User: A tyrosine on a strand of elongation factor P, from a Planctomycetota bacterium, has several side chains of a 66-residue minibinder gathered around it. How does changing the binder affect this site?

Target: MANVDTSELRNGIKVIFDRAPWIVLNVDFVKPGKGQAFYKIRVQNLLTGNSQEKTLRSGEKVEAADVTDADMSYLYADANGYVFMDKNTYDQITVPTKAVGDQKDFLLENMDVSVTLWNGEPIAVRLPNSVVMEIVYTEPAVKGDTQSRVMKPAKLATGAEVQVPIFVAQGDKITINTQSREYLGRAGK

Starting binder: QEAELREELRRDVDEMLRERAGEPPLELMIPAVAIMRRKGLNDPNSPLTRRLHAIVKRQVLEFAAQ

In silico complex, binder last:
């Protein structure tokens, strides 16, 4: 297994701590006037999403994690999970339902998705930051009040519910932040 | 059995490719995989699906290279 010297640590490096894969979010090198130099790093567990800070002595070795991201296209779901096709190799993989989680609410057929693999196994997906989706049900639009900040629920074809301004109508296409689930605006026709 | 399925698949994919001449490889592979699914080839871990997927992929990529 490859080792990473602390001098090689930078944002985005993937390493093993506690038998799990972590990504480095921030690296801070500290050289005190007396004593040995050290690194403070902020890392995020790729399986749980939890972050923590670690301190490493300068020159300490850390095991590299075999983590890759693959550009894929979403094909369909079945009983085993969500099936994607690699955009470069055209190989298909099944991502477990648990690894997709509530992101399924914004997953559209043929959507470009980044799939995170650890030792070749799919552990996470990342959707585009925003998605355009059609509203299949919401209360009738309130005309003439496009400045209102009043929100109402709206349903999407995936079964998801999001909050939209009251001037939005059933059948409208809207842009949604896939991470925050926030309405970003109406999409063009 | 498998030979009949392979020939039927080849013909359906070839017909789809002719309708989509000039499209990039990804845009050809998506409907090609859809054709495979309609013929019951929807388990990517099945040896039969893997063999036929490799044949379809070659057919698509050879067509796209023309």
């Amino acid at each position: 297994m490859a080792n990473v010297d602390t001098s090689e640590l930078r944002n985005g490096i993937k390493v093993i701590f506690d038998r799990a894969p972590w990504i480095v979010l921030n690296v801070d090198f500290v050289k005190p006037g007396k004593g040995q130099a050290f690194y403070k790093i902020r890392v995020q567990n790729l399986l749980t999403g939890n972050s923590q800070e670690k301190t490493l002595r300068s020159g300490e070795k850390v095991e590299a994690a075999d983590v890759t991201d693959a550009d894929m296209s979403y094909l369909y779901a079945d009983a085993n999970g969500y099936v994607f096709m690699d955009k470069n190799t055209y190989d298909q993989i099944t991502v477990p339902t648990k690894a997709v989680g509530d992101q399924k609410d914004f997953l559209l057929e043929n959507m470009d998705v980044s799939v995170t693999l650890w030792n070749g196994e799919p552990i996470a997906v990342r959707l585009p930051n925003s998605v355009v989706m059609e509203i299949v049900y919401t209360e009738p639009a309130v005309k003439g009040d496009t400045q209102s900040r009043v929100m109402k629920p709206a349903k999407l074809a995936t079964g998801a519910e999001v909050q939209v301004p009251i001037f939005v109508a059933q059948g409208d296409k809207i842009t949604i932040n896939t991470q925050s689930r926030e309405y970003l605006g109406r999409a063009g026709k | 059995q498998e030979a009949e399925l392979r020939e039927e698949l080849r013909r359906d994919v070839d017909e789809m490719l002719r309708e989509r001449a000039g499209e990039p490889p990804l845009e050809l592979m998506i409907p090609a995989v859809a054709i495979m699914r309609r013929k019951g080839l929807n388990d990517p871990n099945s040896p039969l699906t893997r063999r036929l997927h490799a044949i379809v992929k070659r057919q698509v990529l050879e067509f796209a290279a023309q």

Model: That is the target's Y90, met by the binder's L26 and M29 on helix 2 and H53, K57 and L61 on helix 3. All structures and outcomes here come from computational predictions of the interface, not from measurements.

User: The binder's I30, on helix 2, rests against the target's N110. Is the I30→L variant predicted to bind more weakly or more strongly?

Model: Much more strongly, by prediction, so it becomes the running best. L30 keeps N110 and also reaches the target's M85, probably because branching farther from the backbone suits that hydrophobic neighbour. The binder's R37 gains a salt bridge to E109, and its N42 settles against Y76.

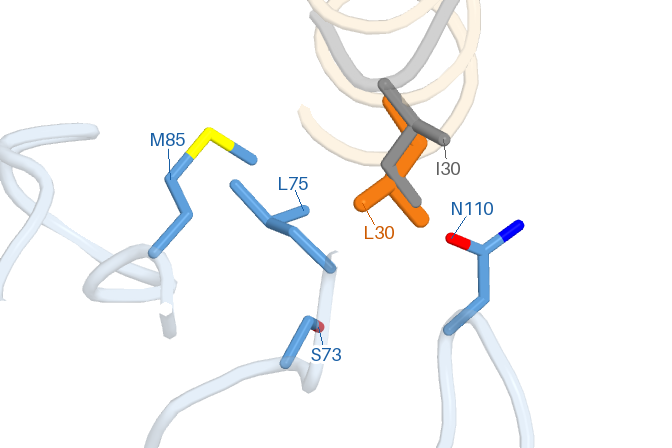
I30→L near the target's M85 and N110, with the old side chain gray, the new one orange and target residues blue. Dashes in these pictures mark polar contacts in a single prediction; the text counts only contacts that most of the models share.

User: The binder's loop residue N42 lies against Y76 with a backbone hydrogen bond, while H53 touches Y90 and hydrogen-bonds to its backbone. Characterise N42→T + H53→Y.

Model: Predicted binding improves, and both changes carry forward. T42 keeps the same contacts. Y53 retains the bond to Y90 but leans on the target's Q92, which the binder's P44 leaves. The binder's K57 gains a salt bridge to D91, though its D43 nears the like-charged D78. Neither change can be credited alone.

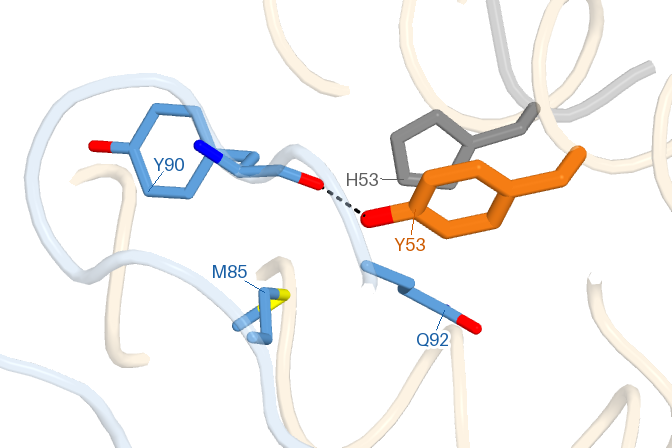
H53→Y with the target's M85, Y90 and Q92.

User: The binder's L30 touches M85 and N110. Should the reversal L30→I be adopted or avoided?

Model: Avoided, as predicted binding drops sharply. Isoleucine keeps only N110, and the R37 salt bridge and T42's packing on Y76 disappear, along with the D43–D78 proximity. The two side chains are isomers, so shape seems to decide the matter. L30 stays.

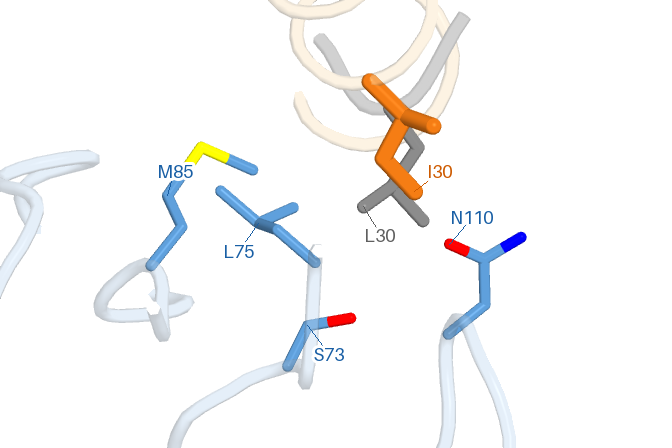
L30→I with the target's M85 and N110.

User: The binder's L26 sits against K87 and Y90. Is L26→F enhancing, neutral or detrimental?

Model: Detrimental in the prediction, so leucine remains. F26 keeps both partners and adds the target's S73 and M85. Those contacts don't explain the loss, though a rigid ring may fit less comfortably here.

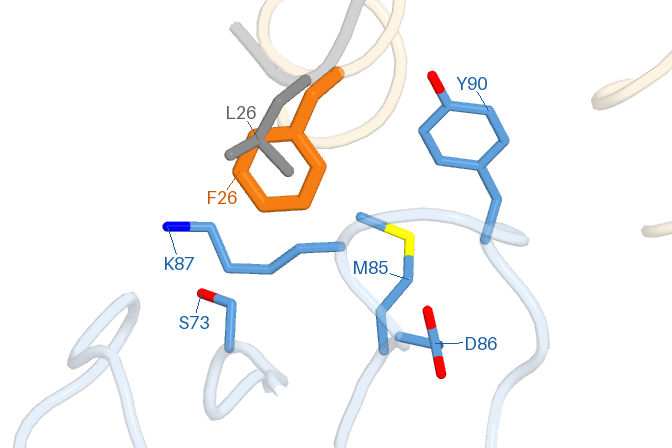
L26→F among the target's S73, M85, K87 and Y90.

User: In the binder's loop, P44 now rests on the target's V83. Which way does P44→A shift predicted affinity?

Model: Upward, most likely, giving a new running best. A44 keeps V83 and adds a backbone hydrogen bond to D78, while the binder's P25 comes against Y90. Alanine plausibly helps by offering the backbone NH that proline lacks, with little bulk to accommodate.

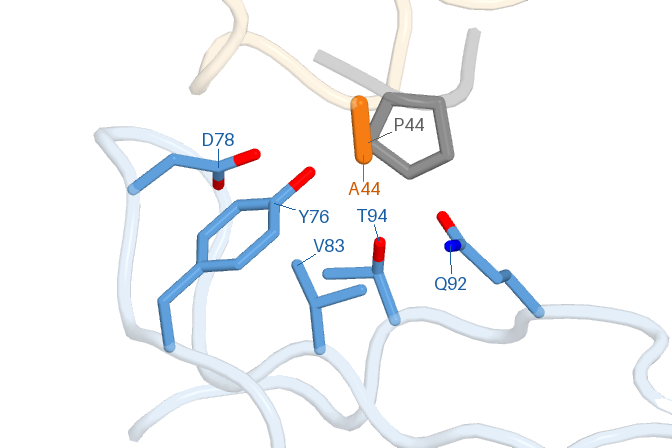
P44→A near the target's D78 and V83.

User: Take that P25, on helix 2 against Y90. Does P25→V impair modelled binding or help it?

Model: Neither; predicted binding is about the same, and proline stays. Valine also rests on Y90, suggesting that either compact nonpolar side chain serves.

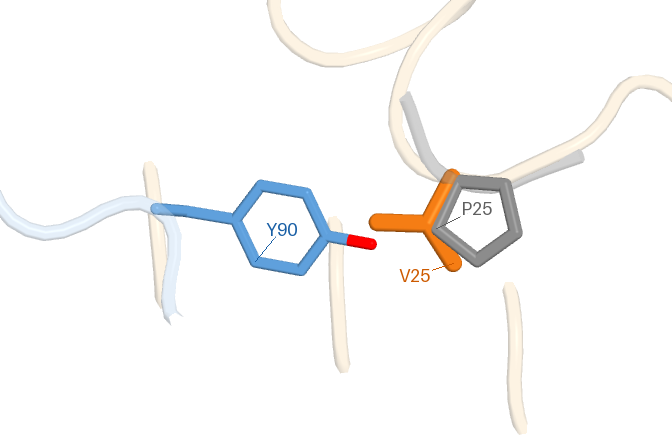
P25→V beside the target's Y90.

User: The binder's loop residue D43 is near the target's D78, both negative. Is the D43→N variant predicted to bind more weakly or more strongly than the running best?

Model: The prediction puts them about equal, so it isn't kept. Asparagine removes the charge but only grazes Y76, D78 and N80. The repulsion apparently costs little.

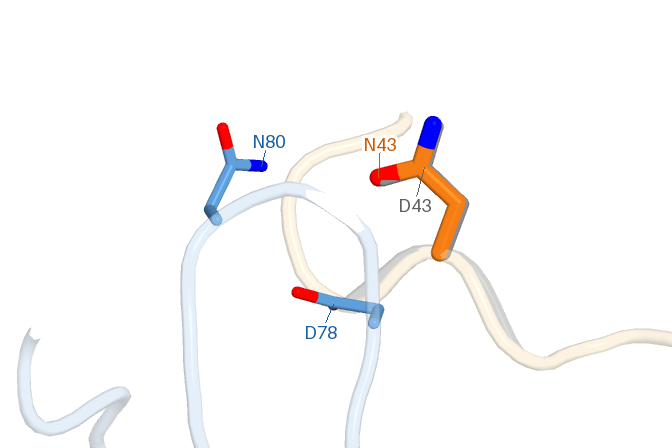
D43→N with the target's D78 and N80.

User: The binder's P25 touches Y90, while A34 on helix 2 has no lasting target contact. What comes of P25→V + A34→R?

Model: Predicted binding is essentially unchanged, and the running best stands. V25 stays on Y90, and R34 forms a salt bridge to the target's E109 without evident benefit.

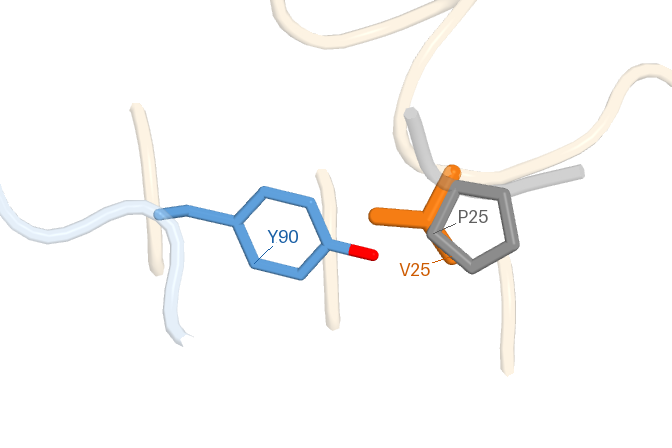
P25→V, one change of the pair, against the target's Y90.

User: Should A34→R alone, replacing that non-contacting alanine, be adopted or avoided?

Model: It is predicted to be neutral, so alanine stays. The E109 salt bridge forms again. It may add little because the binder's R37 already pairs with that glutamate, and exposed charges are well satisfied by water.

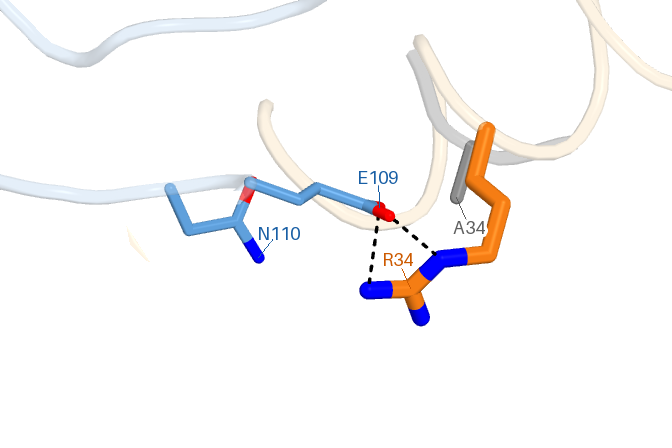
A34→R near the target's E109 and N110.

User: The binder's loop residue N45 only brushes N80 and T94, and P25 lies on Y90. How would you classify P25→V + N45→Q?

Model: Neutral for predicted affinity, and neither is retained. V25 keeps Y90, while the longer Q45 lies against the target's N80 and hydrogen-bonds to it. That bond may simply replace one with water.

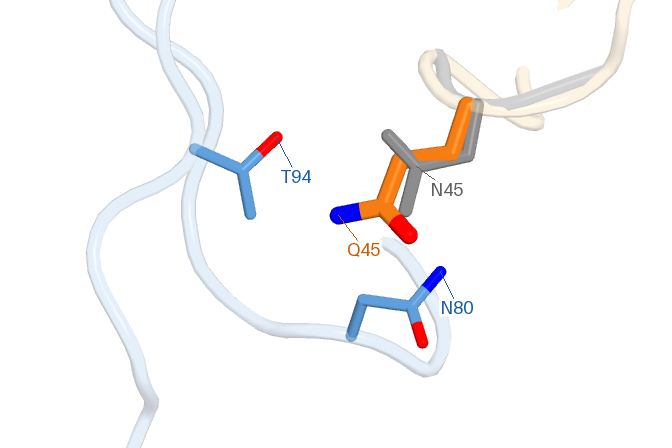
N45→Q with the target's N80 and T94.

User: The binder's A44 touches V83 and bonds through its backbone to D78, and N45 skims N80 and T94. Where does A44→E + N45→M move computed affinity?

Model: Far downward by prediction, so the pair is dropped. The variant has no reliably modelled placement on the target, leaving its contacts unknown. Glutamate near the target's D78 could be unfavorable, but the methionine may contribute too.

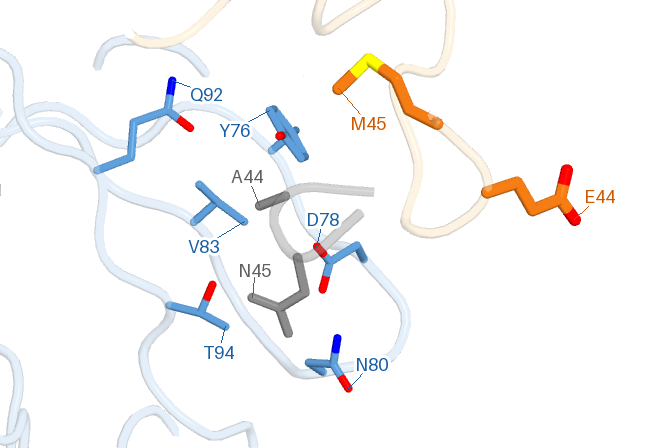
A44→E + N45→M laid onto the earlier design's pose, near the target's D78, N80, V83 and T94.

User: The binder's Q59, on helix 3, makes no consistent target contact. Is Q59→N expected to impair binding or help it?

Model: Predicted binding is left much as it was, and glutamine stays. Asparagine doesn't engage the target either, which probably explains the indifference.

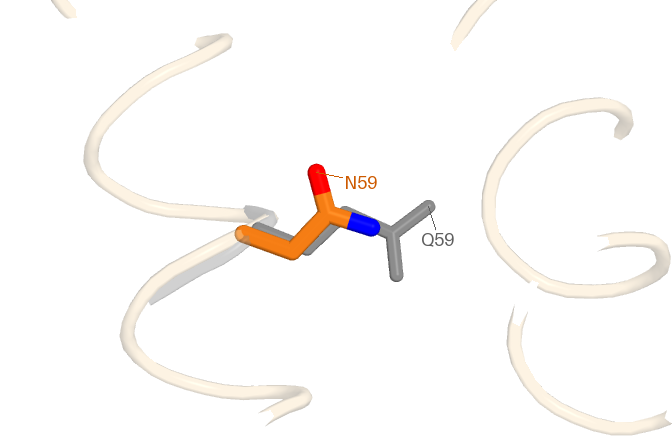
Q59→N, with no target residue near enough to draw.

User: The binder's A44 meets D78 and V83, and Y53 bonds to Y90's backbone while leaning on Q92. Would predicted binding be weaker or stronger with A44→I + Y53→G?

Model: Far weaker, in the prediction, so the running best holds. I44 touches V83, Q92 and I93 but loses the D78 bond, and G53 has no stable target contact. The binder's T42 regains a backbone bond to Y76, while P25 leaves Y90 and D43 parts from D78. Glycine may also loosen helix 3, but the two changes' effects can't be separated.

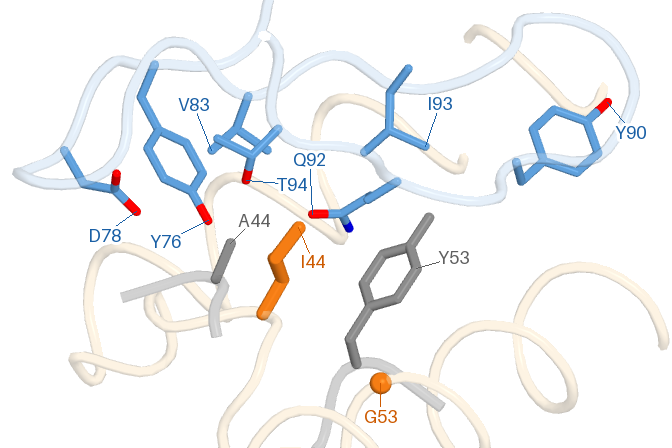
A44→I + Y53→G among the target's D78, V83, Y90, Q92 and I93.

User: Starting from those same contacts of A44 and Y53, characterise A44→Q + Y53→S.

Model: Predicted binding is impaired, and neither carries forward. Q44 keeps V83 and hydrogen-bonds to Y76 and Q92, and the binder's T42 and N45 gain bonds to Y76 and N80. However, the D78 and Y90 bonds go, and S53 scarcely reaches Q92. The new bonds apparently don't make up for those losses.

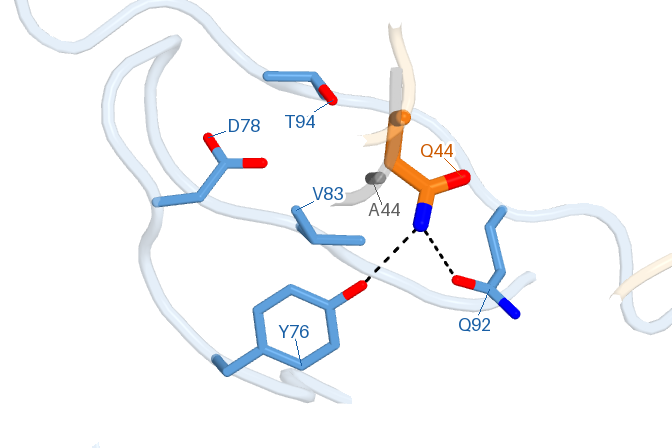
A44→Q, one change of the pair, with the target's Y76, D78, V83 and Q92.

User: The binder's L30 lies on M85 and N110, and Y53 engages Y90's backbone and Q92. Should L30→M + Y53→F be adopted or avoided?

Model: Avoided, since predicted binding falls steeply. M30 keeps its partners and adds S73 and L75. F53 touches Y90 and Q92 but, lacking a hydroxyl, makes no hydrogen bond. That loss or methionine's different shape could be responsible.

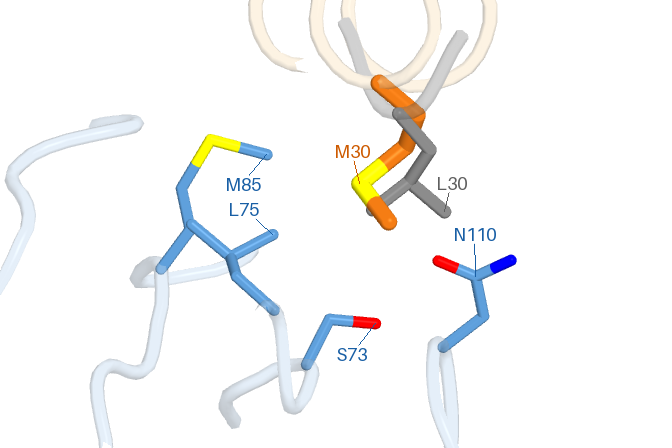
L30→M, one change of the pair, among the target's S73, L75, M85 and N110.

User: Which design is best overall, and what does this target want?

Model: The best carries I30→L + N42→T + P44→A + H53→Y. It has a confidently modelled interface and is predicted to bind far better than the start.

Final binder: QEAELREELRRDVDEMLRERAGEPPLELMLPAVAIMRRKGLTDANSPLTRRLYAIVKRQVLEFAAQ

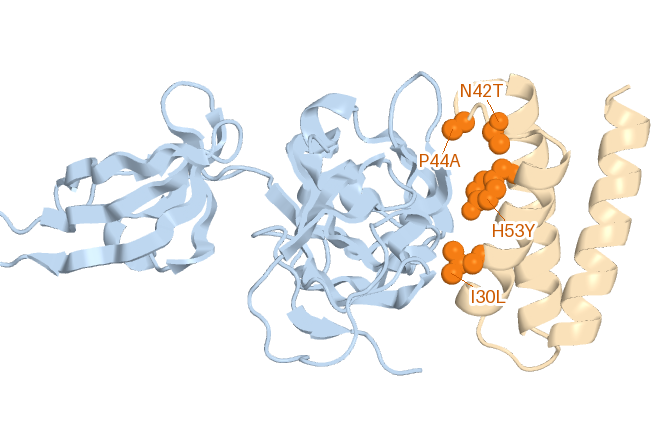
The whole final complex, with the target pale blue, the binder pale orange and side chains that differ from the start as orange spheres.

The predictions favor nonpolar side chains around the target's Y90 and M85, supplied by the binder's P25, L26, M29, L30 and L61, with V33 on the target's L75. The clearest preference is leucine at 30. Binder position 44 does best with alanine, touching V83 and bonding through its backbone to D78. Position 53 appears to want a ring that can hydrogen-bond to Y90's backbone, as tyrosine does, though it never changes alone. The binder's R37 and K57 supply positive partners for E109 and D91.

Valine at 25, arginine at 34, glutamine at 45 and asparagine at 43 or 59 bring no predicted gain. The predictions argue against isoleucine at 30, phenylalanine at 26 and a return to proline at 44. With less certainty, because these changes come in pairs, they also disfavor larger side chains at 44, methionine at 30 or 45, and glycine, serine or phenylalanine at 53.